# Swapping side chains on a minibinder for an Eikenella DUF5376 protein

The surface this binder covers on its target, a DUF5376 family protein from Eikenella, mixes exposed aromatic rings with acidic side chains across several strands and loops. The 85-residue minibinder meets it with its second helix, three strands and a loop. All structures and binding effects described here are computed, not measured.

Target sequence: MKLIYAYWFNPGYNQHEPICLSYEANERNLPSEPDHTTDFEEERILAALLGNSDSLYSAPFAKDKLNNPSVKRQLISTEGWDAEIVGDEVQMRFAFASEDPEDEDYQPILFLPRKEVAYAMEKWLAFLQRDIDPNYSEIIDTKEAYR

Starting binder: MSNVEKLREKIREAARRGIDITVSPLPWLGRPSDLEKAAKSVVKYFDKIVERGLEFIRLYGSPDSPAIMEIAGLRIRIKPRERRR

Folding the sequences together gives this model.
Amino acid sequence: MKLIYAYWFNPGYNQHEPICLSYEANERNLPSEPDHTTDFEEERILAALLGNSDSLYSAPFAKDKLNNPSVKRQLISTEGWDAEIVGDEVQMRFAFASEDPEDEDYQPILFLPRKEVAYAMEKWLAFLQRDIDPNYSEIIDTKEAYR
Amino acid sequence: MSNVEKLREKIREAARRGIDITVSPLPWLGRPSDLEKAAKSVVKYFDKIVERGLEFIRLYGSPDSPAIMEIAGLRIRIKPRERRR
């Protein structure tokens, strides 16, 4: 998976803020999809997990648990996502989705490779600790987690 | 009434209850029809969004730190005006 860590101008606060993007979605100029898409790309899901702004409070915790091999099950939820470490995976569901497949708001549990989430989260925490620079960005290739 | 207008009304109602909510469209949410669809999603879940945001502030935040989430291309900040205690 490839992510872009960058800064964007938030007109609501008249300042630049960190943002996490899916590389493929950004290359295609795709908007965020509303609820009920059945085609949840792992890259967009990971970007959504990281892009939640409580990452400043939860990212050190999540990073430490993701990198601890004795941790086999741990909640790492954000405001927008229910997320859990389960073995070698991170299992995710949109916090406001229905678990009932007959519901229009239904979303299935989504799965991300734990090692790739851990790599992305470590790099995201480091990016959040930088001084804001509107001209700076990083491309993160999570396949580096296997090297 | 448009979903953007409904969202603004929901935000004003929350403010009257002492809950400050700011909604900022992400940079790729530029077209009015995209903003209307995003607002529809936030309006649909509004009460749950506020409840979950306040819960996260209680569990993990400092008294003056907002809860923040990204839903449907909108960045939403939730902050009670007073400390929860």

Each candidate is built on the running best and compared with it. Target residues are labelled as such; all others belong to the binder.

## 1. p.Glu70Asn

The swap p.Glu70Asn, in strand 2, gives a predicted gain. Glutamate rests against target Gly51, whereas asparagine hydrogen-bonds to that residue's backbone and adds a backbone hydrogen bond with target Asn52. A neutral amide probably suits these acidic surroundings better, although Ala67 and Ile68 lose contact with target Glu79. The swap carries forward.

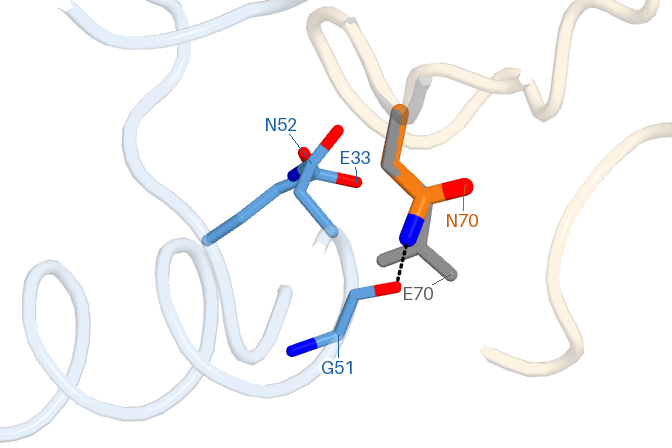
p.Glu70Asn near target Glu33, Gly51 and Asn52, with the old side chain gray, the new one orange and target residues blue. The close-ups each come from a single predicted structure, whose polar contacts are dashed; the text goes by what most predictions agree on, which may be fewer bonds.

## 2. p.Pro27Gly + p.Arg77Asn

Together, p.Pro27Gly + p.Arg77Asn are predicted to be damaging. Loop residue Pro27 lies against target Trp8 and Ile19, and Arg77 in strand 3 against target Tyr13. Their smaller replacements only graze the two rings, suggesting that lost packing is the cost.

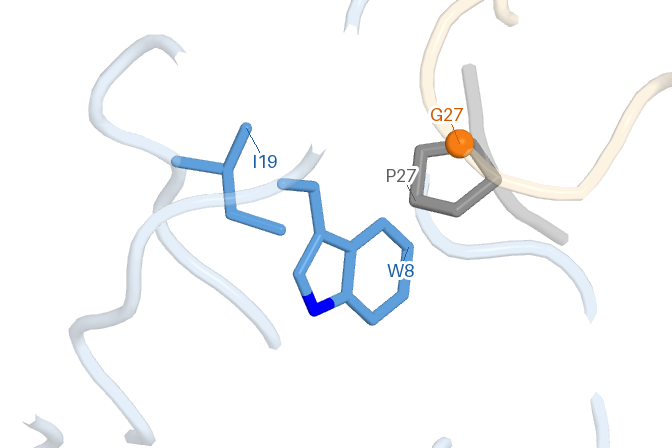
p.Pro27Gly beside target Trp8 and Ile19.

## 3. p.Leu26Val + p.Gly73Phe + p.Arg75Tyr

Combining p.Leu26Val + p.Gly73Phe + p.Arg75Tyr brings a large predicted loss. Beforehand, loop residues Leu26 and Gly73 meet target Trp8 and Glu33, respectively, while Arg75 in strand 3 forms a salt bridge with target Glu17. The candidate cannot be placed reliably, so its contacts are unknown.

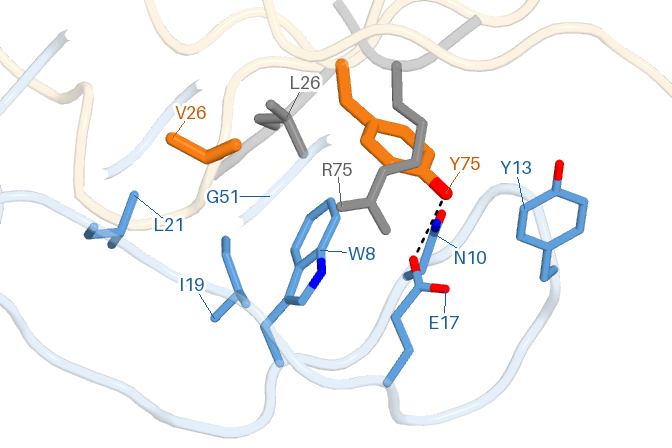
p.Arg75Tyr and p.Leu26Val with nearby target residues, including Trp8 and Glu17.

## 4. p.Arg52Met + p.Ala72His + p.Arg77Tyr

The set p.Arg52Met + p.Ala72His + p.Arg77Tyr is predicted to be severely damaging. From helix 2, Arg52 pairs with target Asp82 and hydrogen-bonds to the backbone of target Thr78 and Glu79. Methionine can do neither. However, Ala72 and Arg77 also contact the target, and with no dependable model of the complex, the cause stays open.

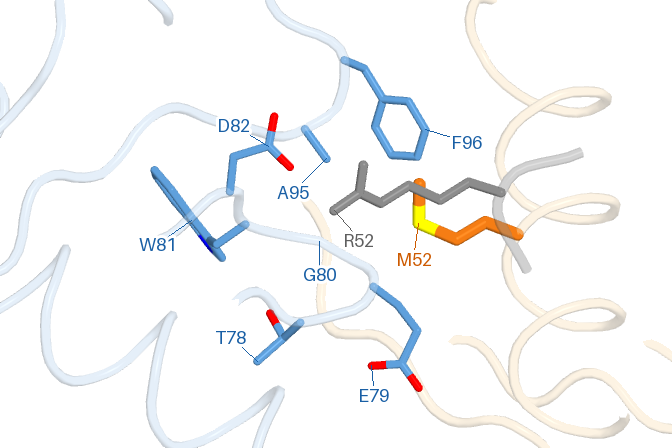
p.Arg52Met among target residues including Glu79, Asp82 and Phe96.

## 5. p.Ser24Glu + p.Tyr60Asp + p.Arg77Phe

With p.Ser24Glu + p.Tyr60Asp + p.Arg77Phe, the predicted loss is large. Position 60 in helix 2 gives up its packing against target Tyr57. Position 24 in strand 1 remains peripheral, and Phe77 still meets target Tyr13. Adding negative charge against an acidic target may compound the lost ring contact.

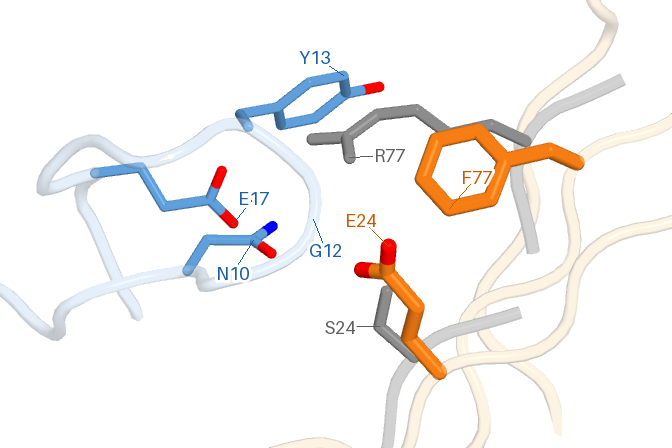
p.Ser24Glu and p.Arg77Phe near target Asn10, Gly12, Tyr13 and Glu17.

## 6. p.Tyr45Phe

In helix 2, p.Tyr45Phe is predicted to be tolerated. Removing the hydroxyl costs a hydrogen bond to target Asp105, but the ring stays against target Phe94 and Phe96, so it seems to do most of the work. The running best stands.

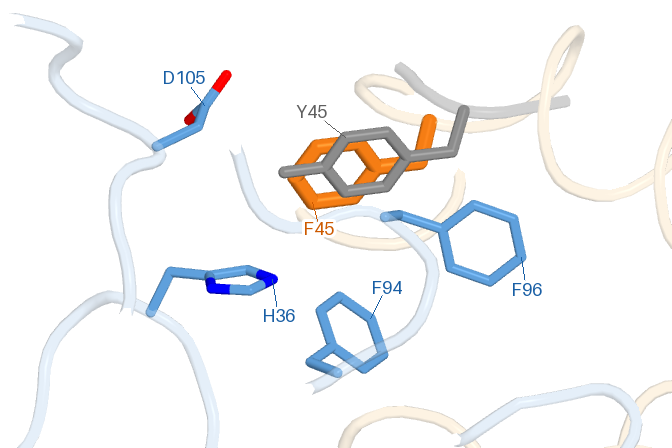
p.Tyr45Phe with target His36, Phe94, Phe96 and Asp105.

## 7. p.Tyr60Trp + p.Ala72Gly

The pair p.Tyr60Trp + p.Ala72Gly is predicted to be advantageous. Tryptophan keeps the contact with target Tyr57 and also reaches target Ser58 and Phe61. Loop position 72 loses a backbone hydrogen bond to target His36. The broader ring plausibly explains the gain, though neither swap is tested alone. Both carry forward.

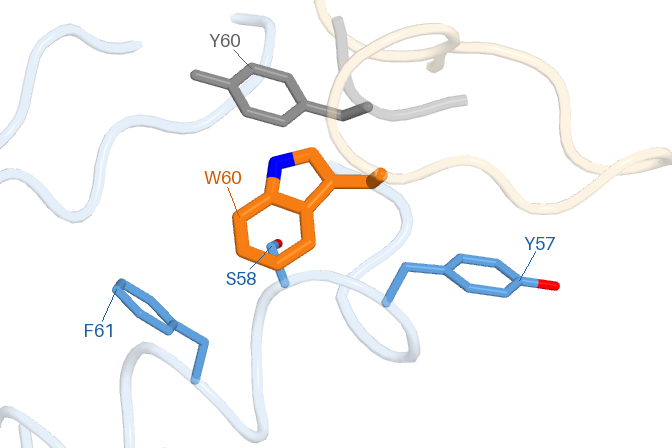
p.Tyr60Trp beside target Tyr57, Ser58 and Phe61.

## 8. p.Ile49Val + p.Ala67Ile + p.Gly73Lys

Introducing p.Ile49Val + p.Ala67Ile + p.Gly73Lys produces a large predicted loss. In the running best, Ile49 in helix 2 presses on target Phe96, while Ala67 in strand 2 and Gly73 only skim the target. Thinner packing or added bulk could be responsible, but no trustworthy bound arrangement emerges to show which.

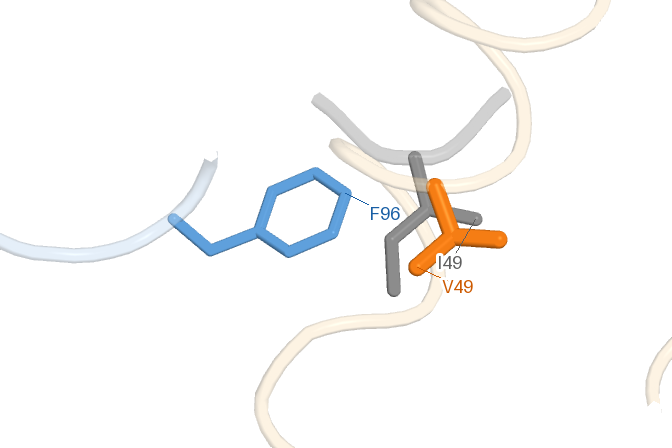
p.Ile49Val next to target Phe96.

## 9. p.Val42Ile + p.Pro66Ala

The swaps p.Val42Ile + p.Pro66Ala are predicted to be neutral. Neither position 42 in helix 2 nor loop position 66 holds a steady target contact, before or after. The running best is unchanged.

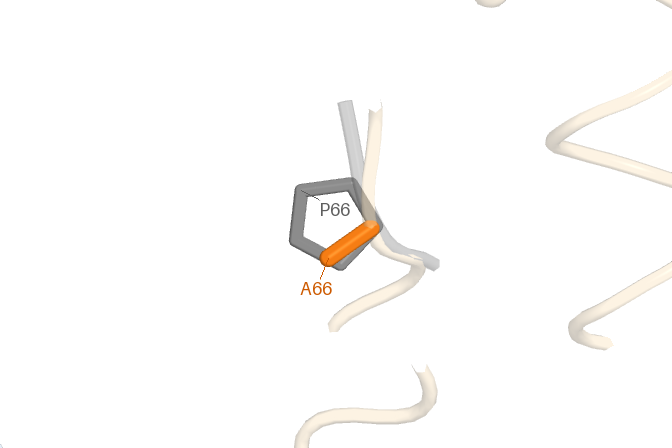
p.Pro66Ala, with no target residue close enough to draw.

## 10. p.Val42Ile + p.Pro66Ala + p.Pro80Leu

For p.Val42Ile + p.Pro66Ala + p.Pro80Leu, there is essentially no predicted change. Position 80 in strand 3 makes no lasting target contact as either residue, and Ala66 merely brushes target Glu79. This candidate is set aside.

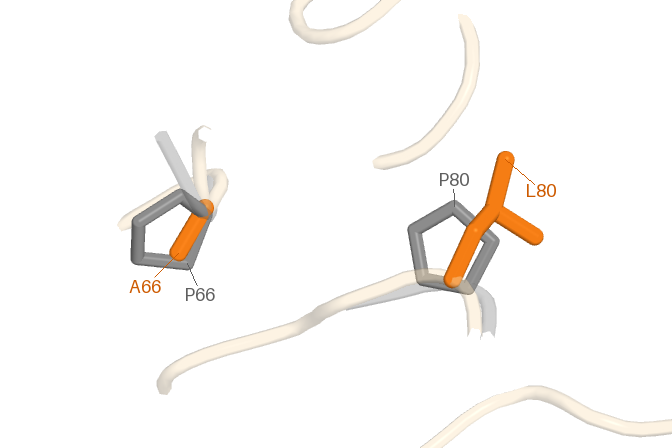
p.Pro66Ala and p.Pro80Leu, with no target residue within drawing range.

## 11. p.Thr22Gln + p.Leu29Lys + p.Arg52Met

The combination p.Thr22Gln + p.Leu29Lys + p.Arg52Met is predicted to be highly damaging. Thr22 in strand 1 normally leans on target Tyr13, while loop residue Leu29 has no stable partner. Both candidates carrying Met52 lack a credible placement, which implicates the loss of arginine's polar network without isolating it.

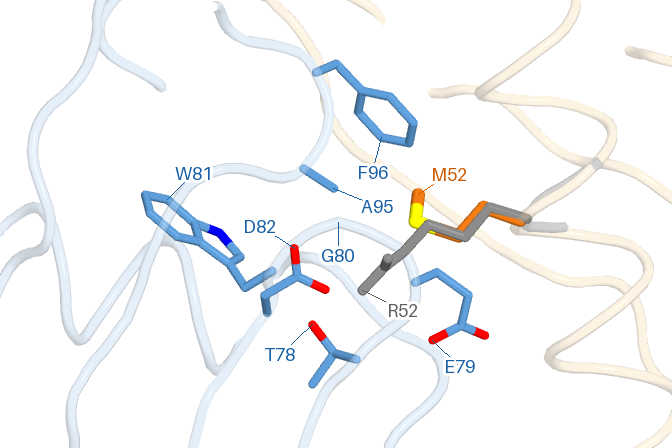
p.Arg52Met laid onto the earlier design's pose, near target Glu79, Asp82 and Phe96.

## 12. p.Val42Ile + p.Leu59Arg + p.Gly72Arg

Making p.Val42Ile + p.Leu59Arg + p.Gly72Arg yields a predicted gain. Direct contacts do not explain it: helix positions 42 and 59 have no steady ones, and Arg72, like glycine, only grazes target Glu33. Elsewhere, Thr22 gains a hydrogen bond to target Tyr13, and Tyr45 one to the backbone of target Ser98. Extra positive charge may complement the acidic target. All three swaps carry forward.

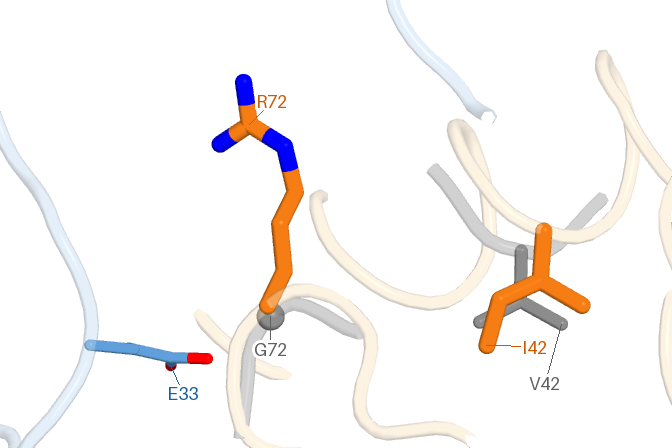
p.Gly72Arg and p.Val42Ile with target Glu33.

## 13. p.Ser62Ile

The loop swap p.Ser62Ile leads to a predicted loss. Isoleucine settles against target Tyr57, which serine hardly reaches, but Trp28 loses its contacts with target Ser32 and Glu33. Closer packing in one place apparently costs more in another.

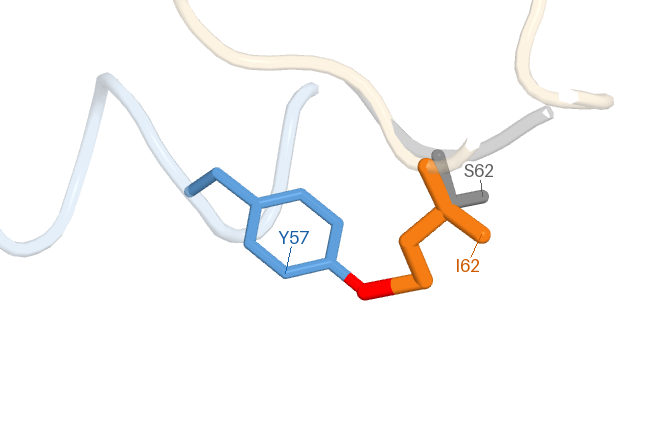
p.Ser62Ile beside target Tyr57.

## 14. p.Met69Tyr

In strand 2, p.Met69Tyr is predicted to be strongly damaging. Tyrosine retains methionine's contacts with target Glu79 and Phe96 and adds target Gly80. Yet Thr22 and Trp28 lose their hydrogen bonds to target Tyr13 and Glu33, respectively. The rigid ring may shift the binder where flexible methionine adapts.

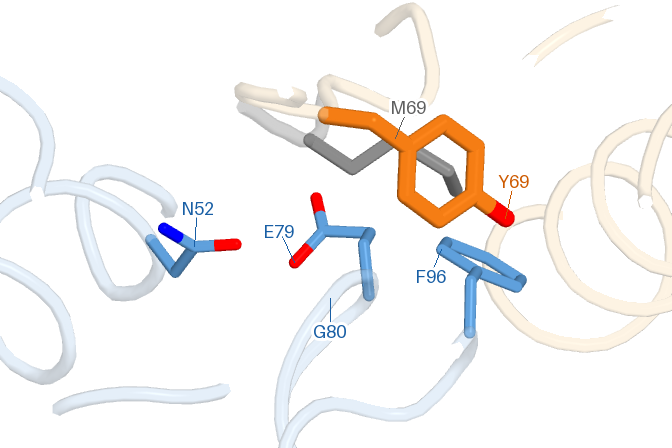
p.Met69Tyr among target Asn52, Glu79, Gly80 and Phe96.

## 15. p.Tyr45Lys + p.Lys48Met + p.Arg77Val

From p.Tyr45Lys + p.Lys48Met + p.Arg77Val comes a predicted loss. Lys45 forms a salt bridge with target Asp105 but lacks tyrosine's contacts with target Ala97 and Ser98. One helical turn along, Met48 drops a hydrogen bond to the backbone of target Ala95. Val77 forfeits polar bonds to target Tyr13 and Glu17. These losses probably outweigh the new pairing.

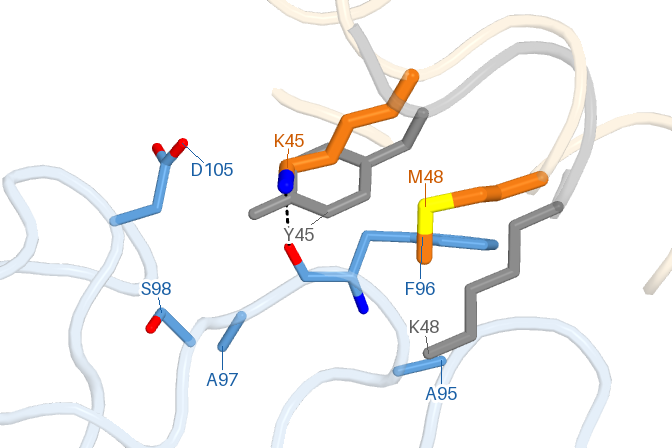
p.Tyr45Lys and p.Lys48Met near target Ala95 through Ser98 and Asp105.

## 16. p.Trp28Arg + p.Asn70Glu

Pairing p.Trp28Arg + p.Asn70Glu is predicted to be damaging. Loop residue Trp28 covers target Leu21, Pro31, Ser32 and Glu33, whereas arginine lies against target Trp8 instead. The restored Glu70 sits near the like charge of target Glu33 and lacks the backbone bond to target Asn52. Both lost packing and repulsion may contribute.

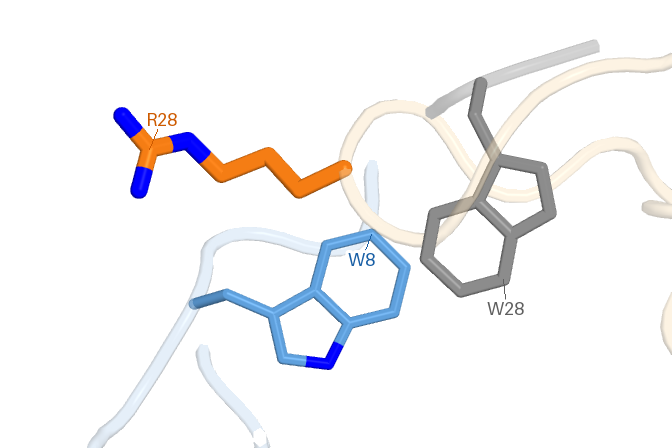
p.Trp28Arg near target Trp8, with the old binder laid onto the new pose.

## What the target favors

Candidate 12 is the overall best, a large predicted gain over the start. It carries p.Val42Ile + p.Leu59Arg + p.Tyr60Trp + p.Glu70Asn + p.Ala72Arg.

Final binder: MSNVEKLREKIREAARRGIDITVSPLPWLGRPSDLEKAAKSIVKYFDKIVERGLEFIRRWGSPDSPAIMNIRGLRIRIKPRERRR

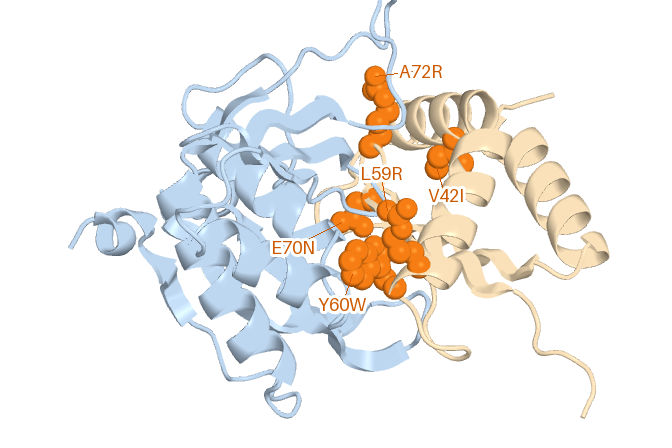
The final complex, with the target pale blue, the binder pale orange and side chains that differ from the start as orange spheres.

In this confidently modelled interface, Tyr45, Lys48, Ile49, Arg52, Met69 and Ile71 surround target Phe96. The predictions favor an aromatic ring at 45, methionine over tyrosine at 69, and asparagine over glutamate at 70. Less directly, since the evidence comes from combined swaps, they favor arginines at 52, 75 and 77 to pair with target carboxylates, and Pro27, Trp28 and Trp60 for broad packing.

The predictions argue against adding acidic residues, shrinking side chains that cover target rings and, possibly, replacing Gly73. They also disfavor extra bulk such as Ile62 or Tyr69, where a new local contact comes with losses elsewhere in the interface.